Q: A tryptophan sits in a loop near the C-terminus of this target, a bacterial DUF2218 domain-containing protein. The binder is a nanobody, numbered sequentially along its chain.

Target: MTTVRADVRTDTPARWAKQLASHLGRKLTQEETPSGPQVVMDGEHGSARCLMDTTRPDVLRLEVEGSSPEVAERLTHVVGSHLERFGQKAGLVVEWHTP

Starting nanobody: QVQLVETGGGLVQPGGSLRLSCTASGFTVRFSRMNWVRQAPGKGLEWLSGISMLDGKPYYADSVKGRFTISRDNAKNTLYLQMNSLQPDDTAVYFCAKHAGYYYDGEFGPTGSGYWGQGTQVTVSS

The two are predicted to dock like this:
């Protein structure tokens, strides 16, 4: 299991999470959790999930878990590129760290 | 505040070499998936190469494997693309991109999502 995390500073974490999860849910499985929406990418090369944790008011926490480093990084690219595109005018920046 | 500035393009003869640089500000290259993409005249974006933020492993499109080498200097917050054996069909504007440009199976839309620079022109002509 490979886990990576990004803490994205924003005053509207739930709004970004909703937009991101709704858009990605067209191709990925979308789930709700007590901490926020989650998307799951599942395929022949393994699986990964991204929790969009909105429990803190000034941070959108993105937490990616993958069955391998390759599939985890694929989901970080998908999540990161879409969120940065949506939030570019607002200055959103996604940086991934191992917890 | 995020800025990516590509340099190192120019005119080169077939078979020649160029080294492109991409200097980043507003984020840390080490903690980001970084990519090179290009756009030839009248064509869409083509993903060329990426470097893993997890372990630094390079990845290449088949069209450039063996000719192009991606690298980074984390102390200078800079991404590089060494291009050898250049041919006329390598003529394009070359961009570095944060998260954008990664070709993931084609199911998730355009490769140009995210932050990327203004590009540097590479022209291969005799």
């Amino acid at each position: 299991m490979t886990t990576v995390r990004a803490d994205v500073r924003t005053d509207t974490p739930a709004r970004w999470a909703k937009q991101l999860a709704s858009h990605l849910g067209r191709k990925l499985t979308q789930e709700e959790t007590p901490s926020g929406p989650q998307v799951v990418m599942d395929g022949e090369h393994g699986s990964a999930r991204c929790l969009m944790d909105t429990t803190r008011p000034d941070v959108l926490r993105l937490e990616v878990e993958g069955s391998s480093p390759e599939v985890a990084e694929r989901l970080t690219h998908v999540v990161g590129s879409h969120l940065e595109r949506f939030g570019q005018k607002a200055g959103l920046v996604v940086e991934w760290h191992t917890p | 505040q995020v800025q990516l500035v590509e340099t190192g393009g120019g005119l080169v003869q077939p078979g020649g070499s160029l080294r492109l640089s991409c200097t980043a500000s507003g984020f840390t290259v080490r903690f980001s998936r970084m990519n090179w993409v290009r756009q030839a005249p009248g064509k869409g974006l083509e993903w060329l190469s990426g470097i893993s933020m997890l372990d630094g492993k390079p990845y290449y499109a088949d069209s450039v494997k063996g000719r192009f080498t991606i690298s980074r200097d984390n102390a200078k917050n800079t991404l590089y693309l060494q291009m050898n054996s250049l041919q006329p069909d390598d003529t394009a504007v070359y961009f570095c991109a944060k998260h954008a440009g990664y070709y993931y199976d084609g199911e998730f839309g355009p490769t140009g999502s995210g932050y990327w620079g203004q590009g540097t022109q590479v022209t291969v002509s005799s």

How should I read the outcomes?

A: The structures are computed, so every effect on binding is a prediction, not a measurement. Each design is made from the best design so far and compared with it.

Q: What does p.Phe27Tyr do in the binder's CDR1?

A: It ranks lower, so Phe27 stays. The swap adds a hydroxyl to the ring, but neither version has a reliable placement on the target, so contacts cannot explain the difference.

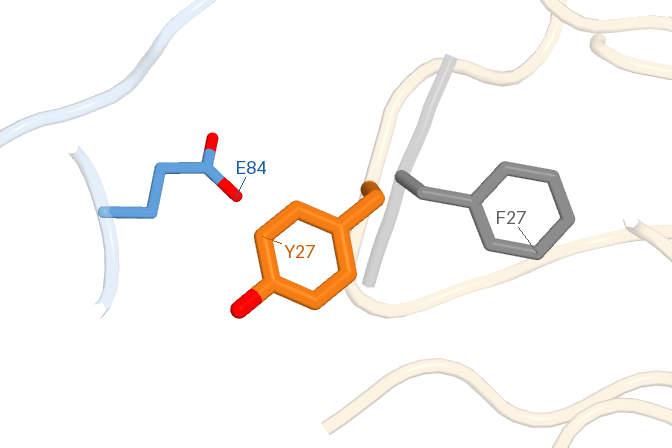
The p.Phe27Tyr swap with target Glu84, the old binder laid onto the new pose; the old side chain is gray, the new one orange and target residues blue. Each close-up shows one of several predicted models, with close polar atoms joined by dashes; a bond that most other predictions lack is treated as absent in the text.

Q: And p.Phe31Asn/p.Leu54Ile, in CDR1 and CDR2?

A: Predicted binding is greatly improved, and both swaps carry forward. The nanobody now takes a definite position. Its Asn31 rests against target Glu95 and forms a backbone-to-backbone hydrogen bond with that loop tryptophan, Trp96. Its Ile54 nestles among target Thr2, Val4, Pro69, Ala72 and Glu73, with a backbone hydrogen bond to Glu73. A small polar residue may suit the loop, and a branched hydrophobic one the patch between strand and helix, but neither swap can be credited alone.

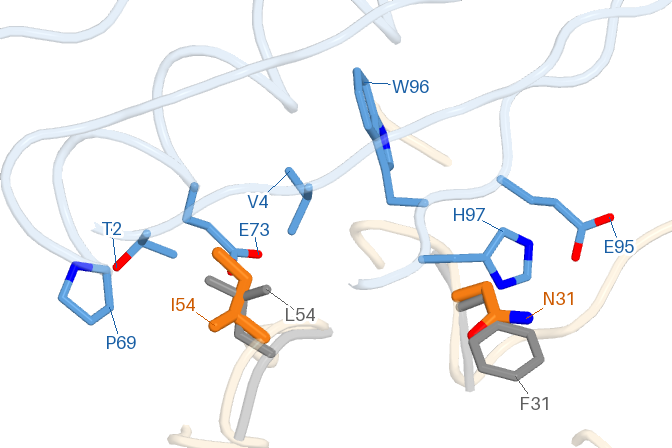
The p.Phe31Asn/p.Leu54Ile swaps, with target residues including Val4, Pro69, Glu73, Glu95 and Trp96.

Q: What about p.Ser52Thr in CDR2?

A: It is predicted to be strongly deleterious. Binder Ser52 hydrogen-bonds to target Glu73, whereas the variant has no dependable placement. Threonine keeps the hydroxyl, so its extra methyl may crowd the site or misdirect that bond.

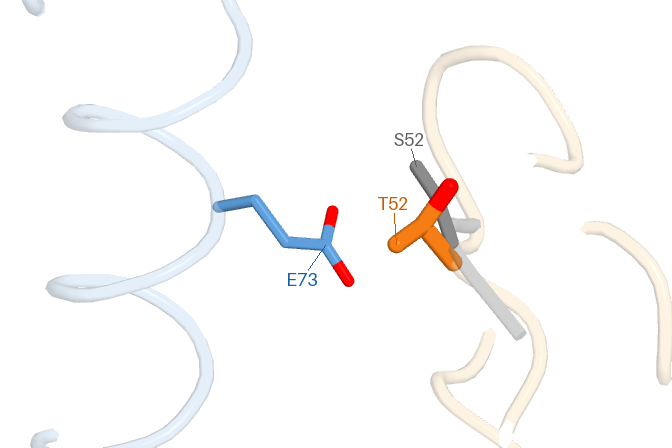
The p.Ser52Thr swap beside target Glu73.

Q: How does p.Thr28Val/p.Gly114Glu fare?

A: It ranks far lower. In CDR1, Thr28 hydrogen-bonds to target Glu95 through both backbone and side chain; in CDR3, the Gly114 backbone bonds to target Gln88. After the swaps, the complex is uncertain. Valine lacks the hydroxyl and glutamate adds bulk and charge, so either could be responsible.

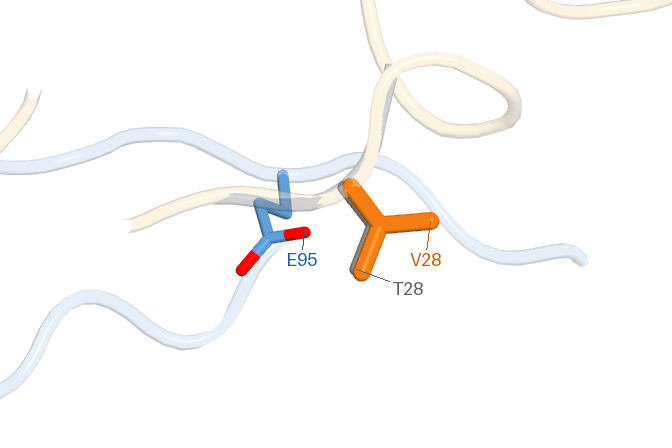
The p.Thr28Val swap laid onto the earlier pose, with target Glu95.

Q: What happens with p.Ile54Tyr/p.Gly106Trp?

A: Predicted binding is sharply reduced, and no clear docking remains. Binder Ile54 fills the patch around target Val4 and Ala72, while Gly106 in CDR3 has no lasting contact. Tyrosine might overfill the patch, or tryptophan might distort CDR3; this design cannot separate them.

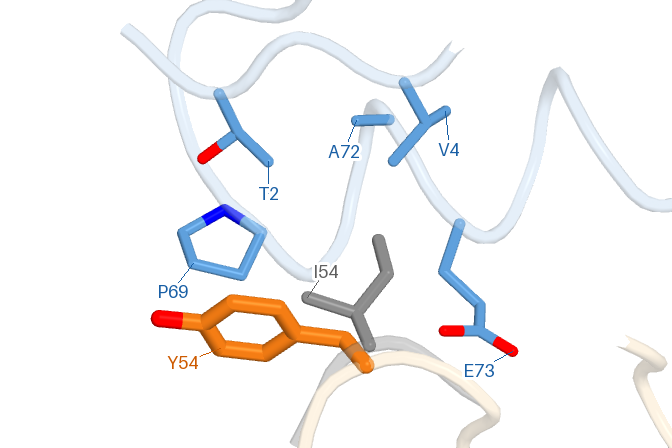
The p.Ile54Tyr swap laid onto the earlier pose, with target Thr2, Val4, Pro69, Ala72 and Glu73.

Q: And p.Tyr115Arg, at the end of CDR3?

A: That design ranks far lower. Binder Tyr115 lies against target Glu84 and Gln88 and hydrogen-bonds to the Leu92 backbone. Arginine could in principle pair with the glutamate, yet it gives no convincing complex, suggesting that the ring and its hydroxyl matter more than added charge.

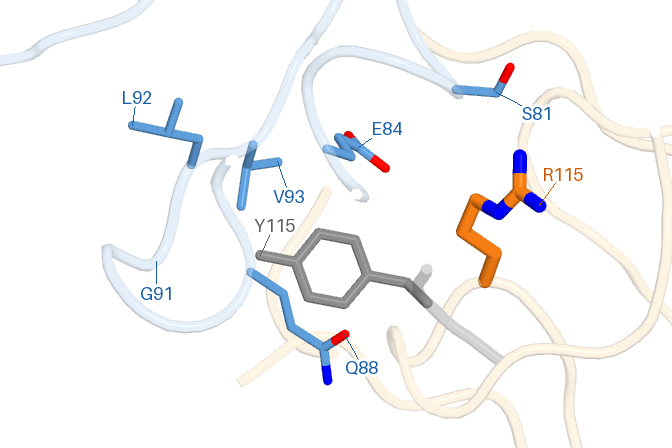
The p.Tyr115Arg swap, with target residues including Glu84, Gln88 and Leu92.

Q: What does p.Ser52Arg do?

A: It is predicted to be highly deleterious. The serine's bond to target Glu73 gives way to an unresolved interface, despite arginine's complementary charge. Together with the threonine result, this suggests that binder position 52 has little room.

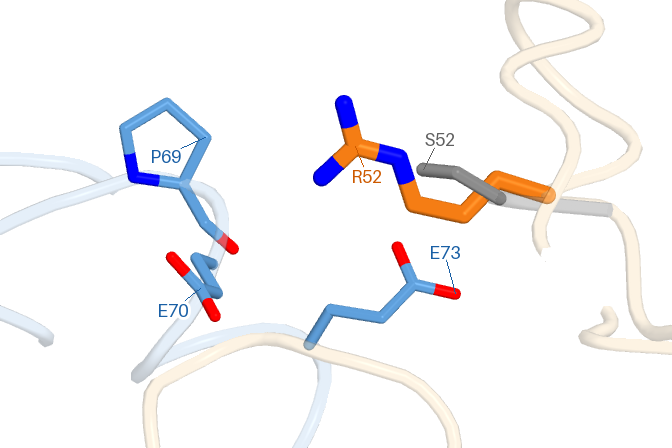
The p.Ser52Arg swap laid onto the earlier pose, with target Pro69, Glu70 and Glu73.

Q: How about its neighbor, with p.Met53Val?

A: Predicted binding is improved, making this the best design so far. Binder Met53 touches target Thr76 and Trp96. Valine gives up Thr76 but keeps Trp96 and the backbone hydrogen bond to target Glu73. No added contact explains the gain; perhaps a shorter, less flexible side chain costs less to hold in place.

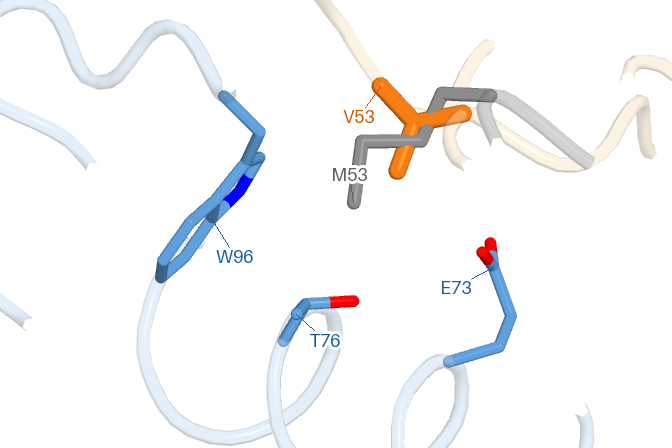
The p.Met53Val swap with target Glu73, Thr76 and Trp96.

Q: What comes of p.His99Ile in CDR3?

A: It ranks lower. Binder His99 hydrogen-bonds to target Glu84 and Trp96 and, through its backbone, to His77. Isoleucine still sits against target Gly80, Ser81 and Glu84, but loses those bonds and the Val94 contact. Binder Arg33 also parts from His77. Filling this space seems insufficient without the ring's polar nitrogens.

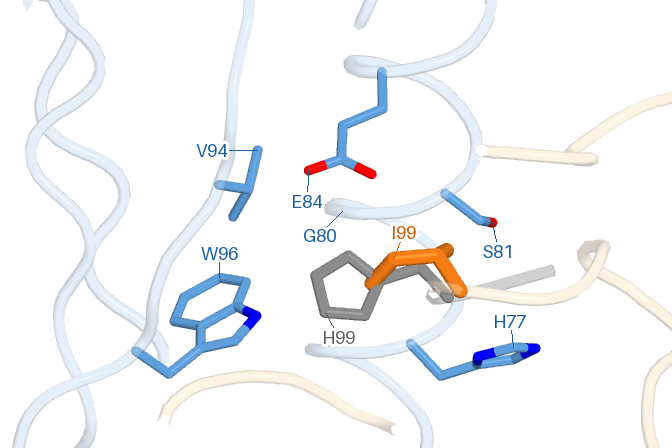
The p.His99Ile swap with target His77, Gly80, Ser81, Glu84, Val94 and Trp96.

Q: And p.Tyr102Phe, in the same loop?

A: Predicted binding is reduced. Either ring only grazes target His77, so the contacts do not explain why removing the hydroxyl matters.

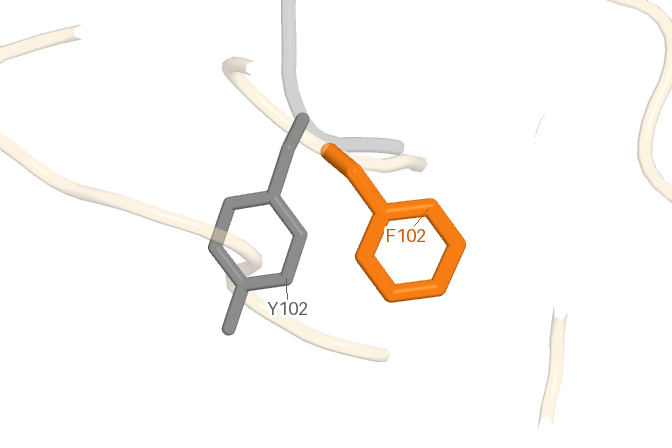
The p.Tyr102Phe swap, with no target residue near enough to draw.

Q: What is the effect of p.Phe27Asp?

A: It is predicted to be strongly deleterious. Binder Phe27 only brushes target Val93 and Glu95, yet aspartate leaves the nanobody's position uncertain. The ring may support the shape of CDR1, and a negative charge may be repelled by Glu95.

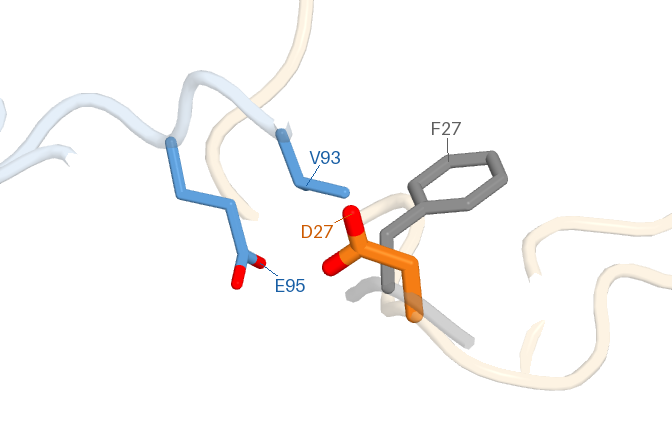
The p.Phe27Asp swap laid onto the earlier pose, with target Val93 and Glu95.

Q: How does p.Asp55Glu in CDR2 compare?

A: It ranks far lower, with no trustworthy docking. Binder Asp55 has only a faint contact with target Pro69, which does not explain so large an effect. The charge is unchanged, so the shorter side chain may matter for the loop's own shape.

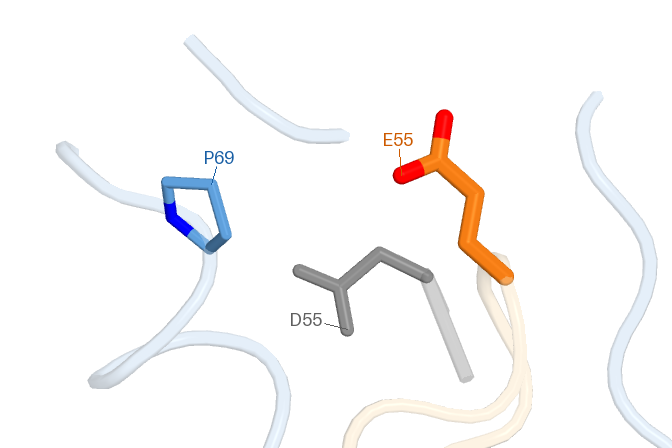
The p.Asp55Glu swap laid onto the earlier pose, with target Pro69.

Q: What about p.Gly101Tyr in CDR3?

A: Predicted binding is reduced. The backbone of binder Gly101 hydrogen-bonds to target His77, whereas tyrosine merely skims that residue. Glycine may allow a backbone conformation that brings the bond into reach.

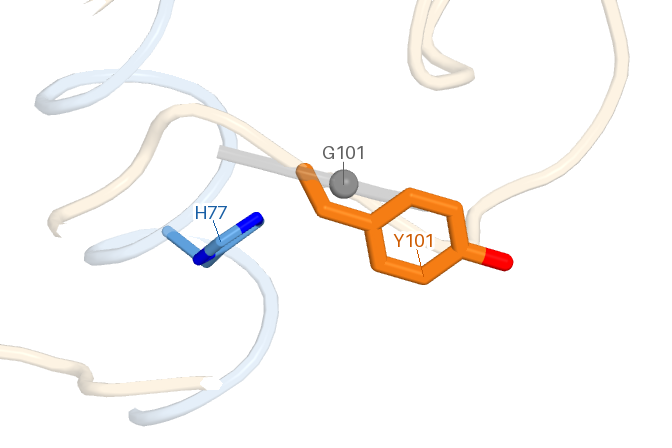
The p.Gly101Tyr swap beside target His77.

Q: And p.Val53Trp/p.Gly109Tyr?

A: The pair is predicted to be severely deleterious, leaving no well-defined complex. Binder Val53 leans on target Trp96, while Gly109 in CDR3 has no consistent partner. Crowding at position 53 would fit valine's advantage over methionine, but replacing the glycine could also contribute.

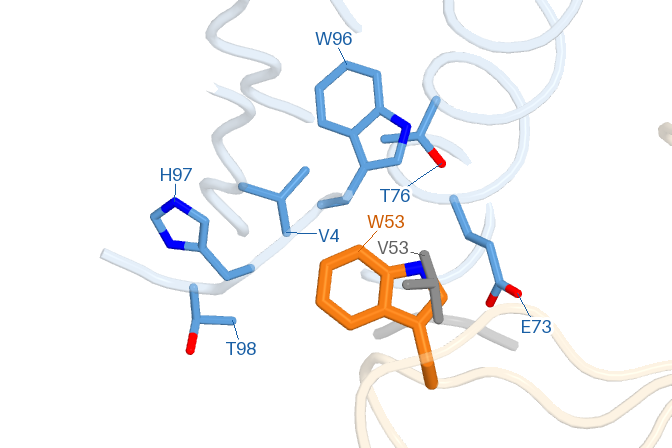
The p.Val53Trp swap, with target residues including Glu73, Thr76 and Trp96.

Q: What does p.His99Gln/p.Gly112Leu do in CDR3?

A: Predicted binding is greatly reduced, and the binder has no settled position. Glutamine is polar, but may not reproduce the geometry that lets histidine bridge target Glu84 and Trp96. Binder Gly112 makes no persistent contact, though leucine there could alter the loop. Their separate effects are unknown.

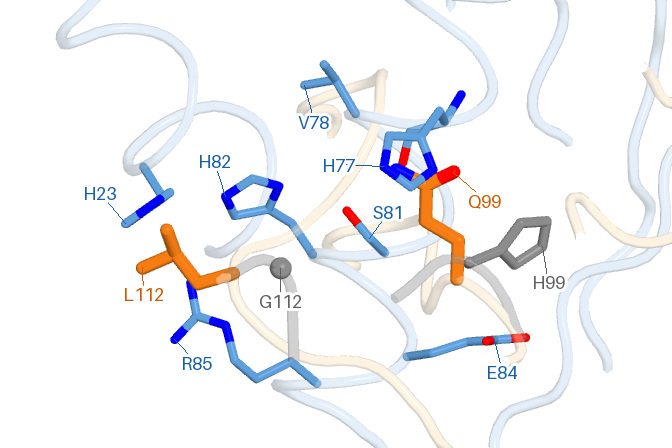
The p.His99Gln/p.Gly112Leu swaps laid onto the earlier pose, with target residues including His77, Ser81, Glu84 and Arg85.

Q: How does p.Arg30Ser in CDR1 fare?

A: It ranks higher and carries forward. Neither arginine nor serine holds a contact with the target, but hydrogen bonds appear elsewhere: binder Asn31 to target Glu95, and binder Asn35 to target His77. The benefit looks indirect, perhaps because a smaller residue lets CDR1 settle differently.

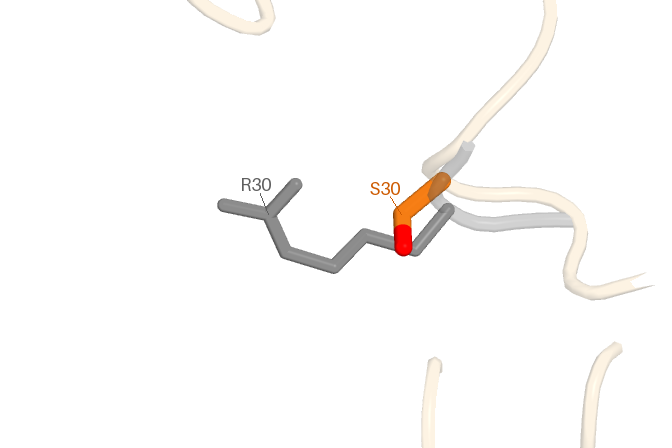
The p.Arg30Ser swap, with no target residue close enough to show.

Q: With Ser30 in place, what does p.Phe27Asp do?

A: It again ranks far lower. Binder Phe27 now rests against target Glu95, and aspartate once more leaves the docking in doubt. Loss of the ring, charge repulsion or both could account for the result in either background.

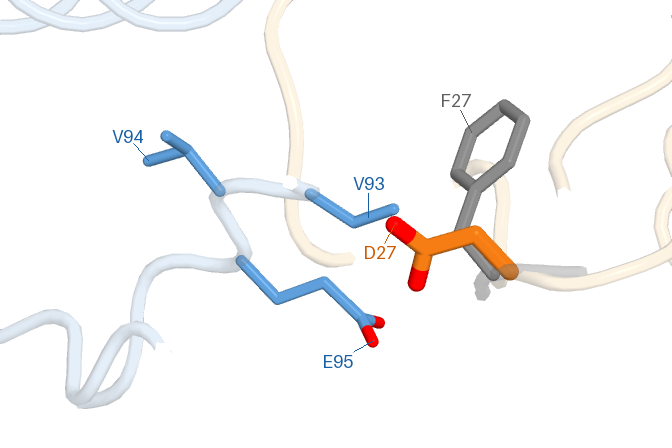
The p.Phe27Asp swap laid onto the earlier pose, with target Val93, Val94 and Glu95.

Q: And p.Thr111Asp in CDR3?

A: It is predicted to be beneficial and gives the best design so far. Binder Thr111 has no regular contact, while aspartate just reaches target Arg85. Their opposite charges may help, although no salt bridge appears. Elsewhere, binder Ile54 gains packing against target Val4 and Pro69, and binder His99 against target His77, while binder Asn35 loses its bond to His77.

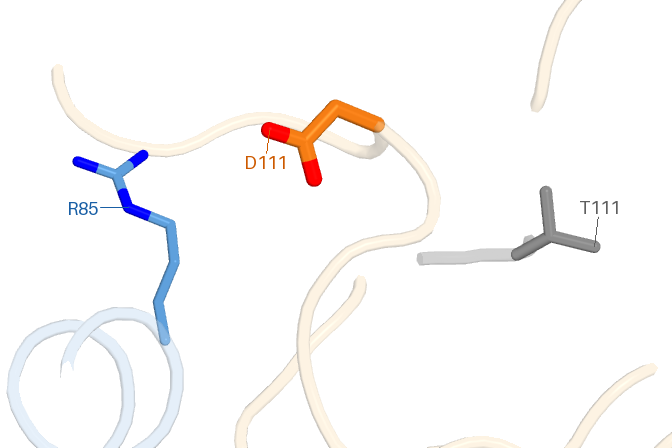
The p.Thr111Asp swap with target Arg85, the old binder laid onto the new pose.

Q: What does p.Ile54Tyr do by itself?

A: Predicted binding is sharply reduced. Isoleucine fits among target Thr2, Val4, Pro69, Ala72 and Glu73, while tyrosine yields no reliable arrangement. The swap is therefore damaging in this background even without p.Gly106Trp, plausibly because the ring is too large for the patch.

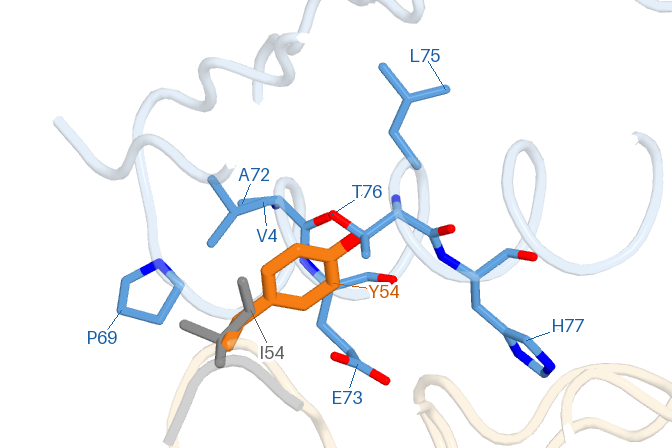
The p.Ile54Tyr swap laid onto the earlier pose, with target residues including Val4, Pro69, Ala72 and Glu73.

Q: Which design ranks highest overall?

A: The one carrying p.Arg30Ser/p.Phe31Asn/p.Met53Val/p.Leu54Ile/p.Thr111Asp. It ranks far higher than the start, and its interface is predicted with confidence.

Its sequence: QVQLVETGGGLVQPGGSLRLSCTASGFTVSNSRMNWVRQAPGKGLEWLSGISVIDGKPYYADSVKGRFTISRDNAKNTLYLQMNSLQPDDTAVYFCAKHAGYYYDGEFGPDGSGYWGQGTQVTVSS

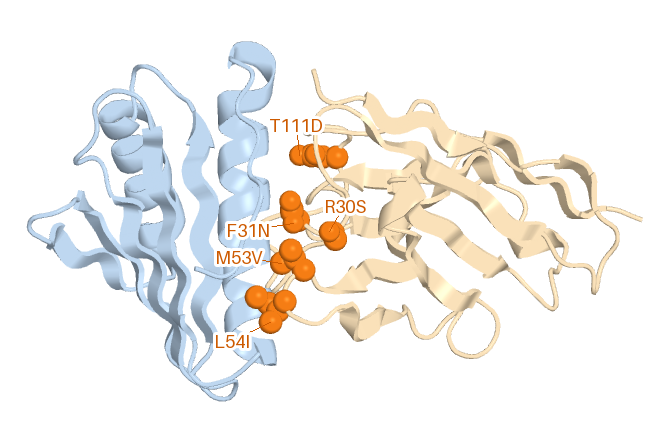
The whole final complex, with the target pale blue, the binder pale orange and side chains that differ from the start as orange spheres.

Q: So what does this target want from a binder?

A: The predictions favor a compact CDR2 around target Glu73: a small hydrogen-bonding Ser52, a short hydrophobic Val53 against target Trp96, and a branched Ile54 between strand and helix. Nearby, binder Arg33 and Lys57 form salt bridges with target Glu73 and Glu70, respectively. Along the target loop holding Glu95 and Trp96, they favor a CDR1 with aromatic Phe27, polar Thr28 and Asn31, and a small Ser30.

In CDR3, they favor His99 for its hydrogen bonds to target Glu84 and Trp96, and Tyr115 for its ring against Glu84 and Gln88. Acidic Asp111 is preferred near target Arg85. The modeled interface also pairs binder Lys98 with target Glu84 and binder Glu107 with target Arg26 and Lys27, and lays binder Tyr104 and Phe108 along the helix bearing His77, though no swap tests those positions.

The predictions argue against enlarging binder positions 52 and 55, or placing tyrosine at 54 or 101, aspartate at 27, isoleucine at 99 or arginine at 115. Replacing the other tested CDR3 glycines is suspect, but that evidence comes only from paired swaps. Light contact does not make a residue free to change: the predictions favor keeping both Asp55 and Tyr102.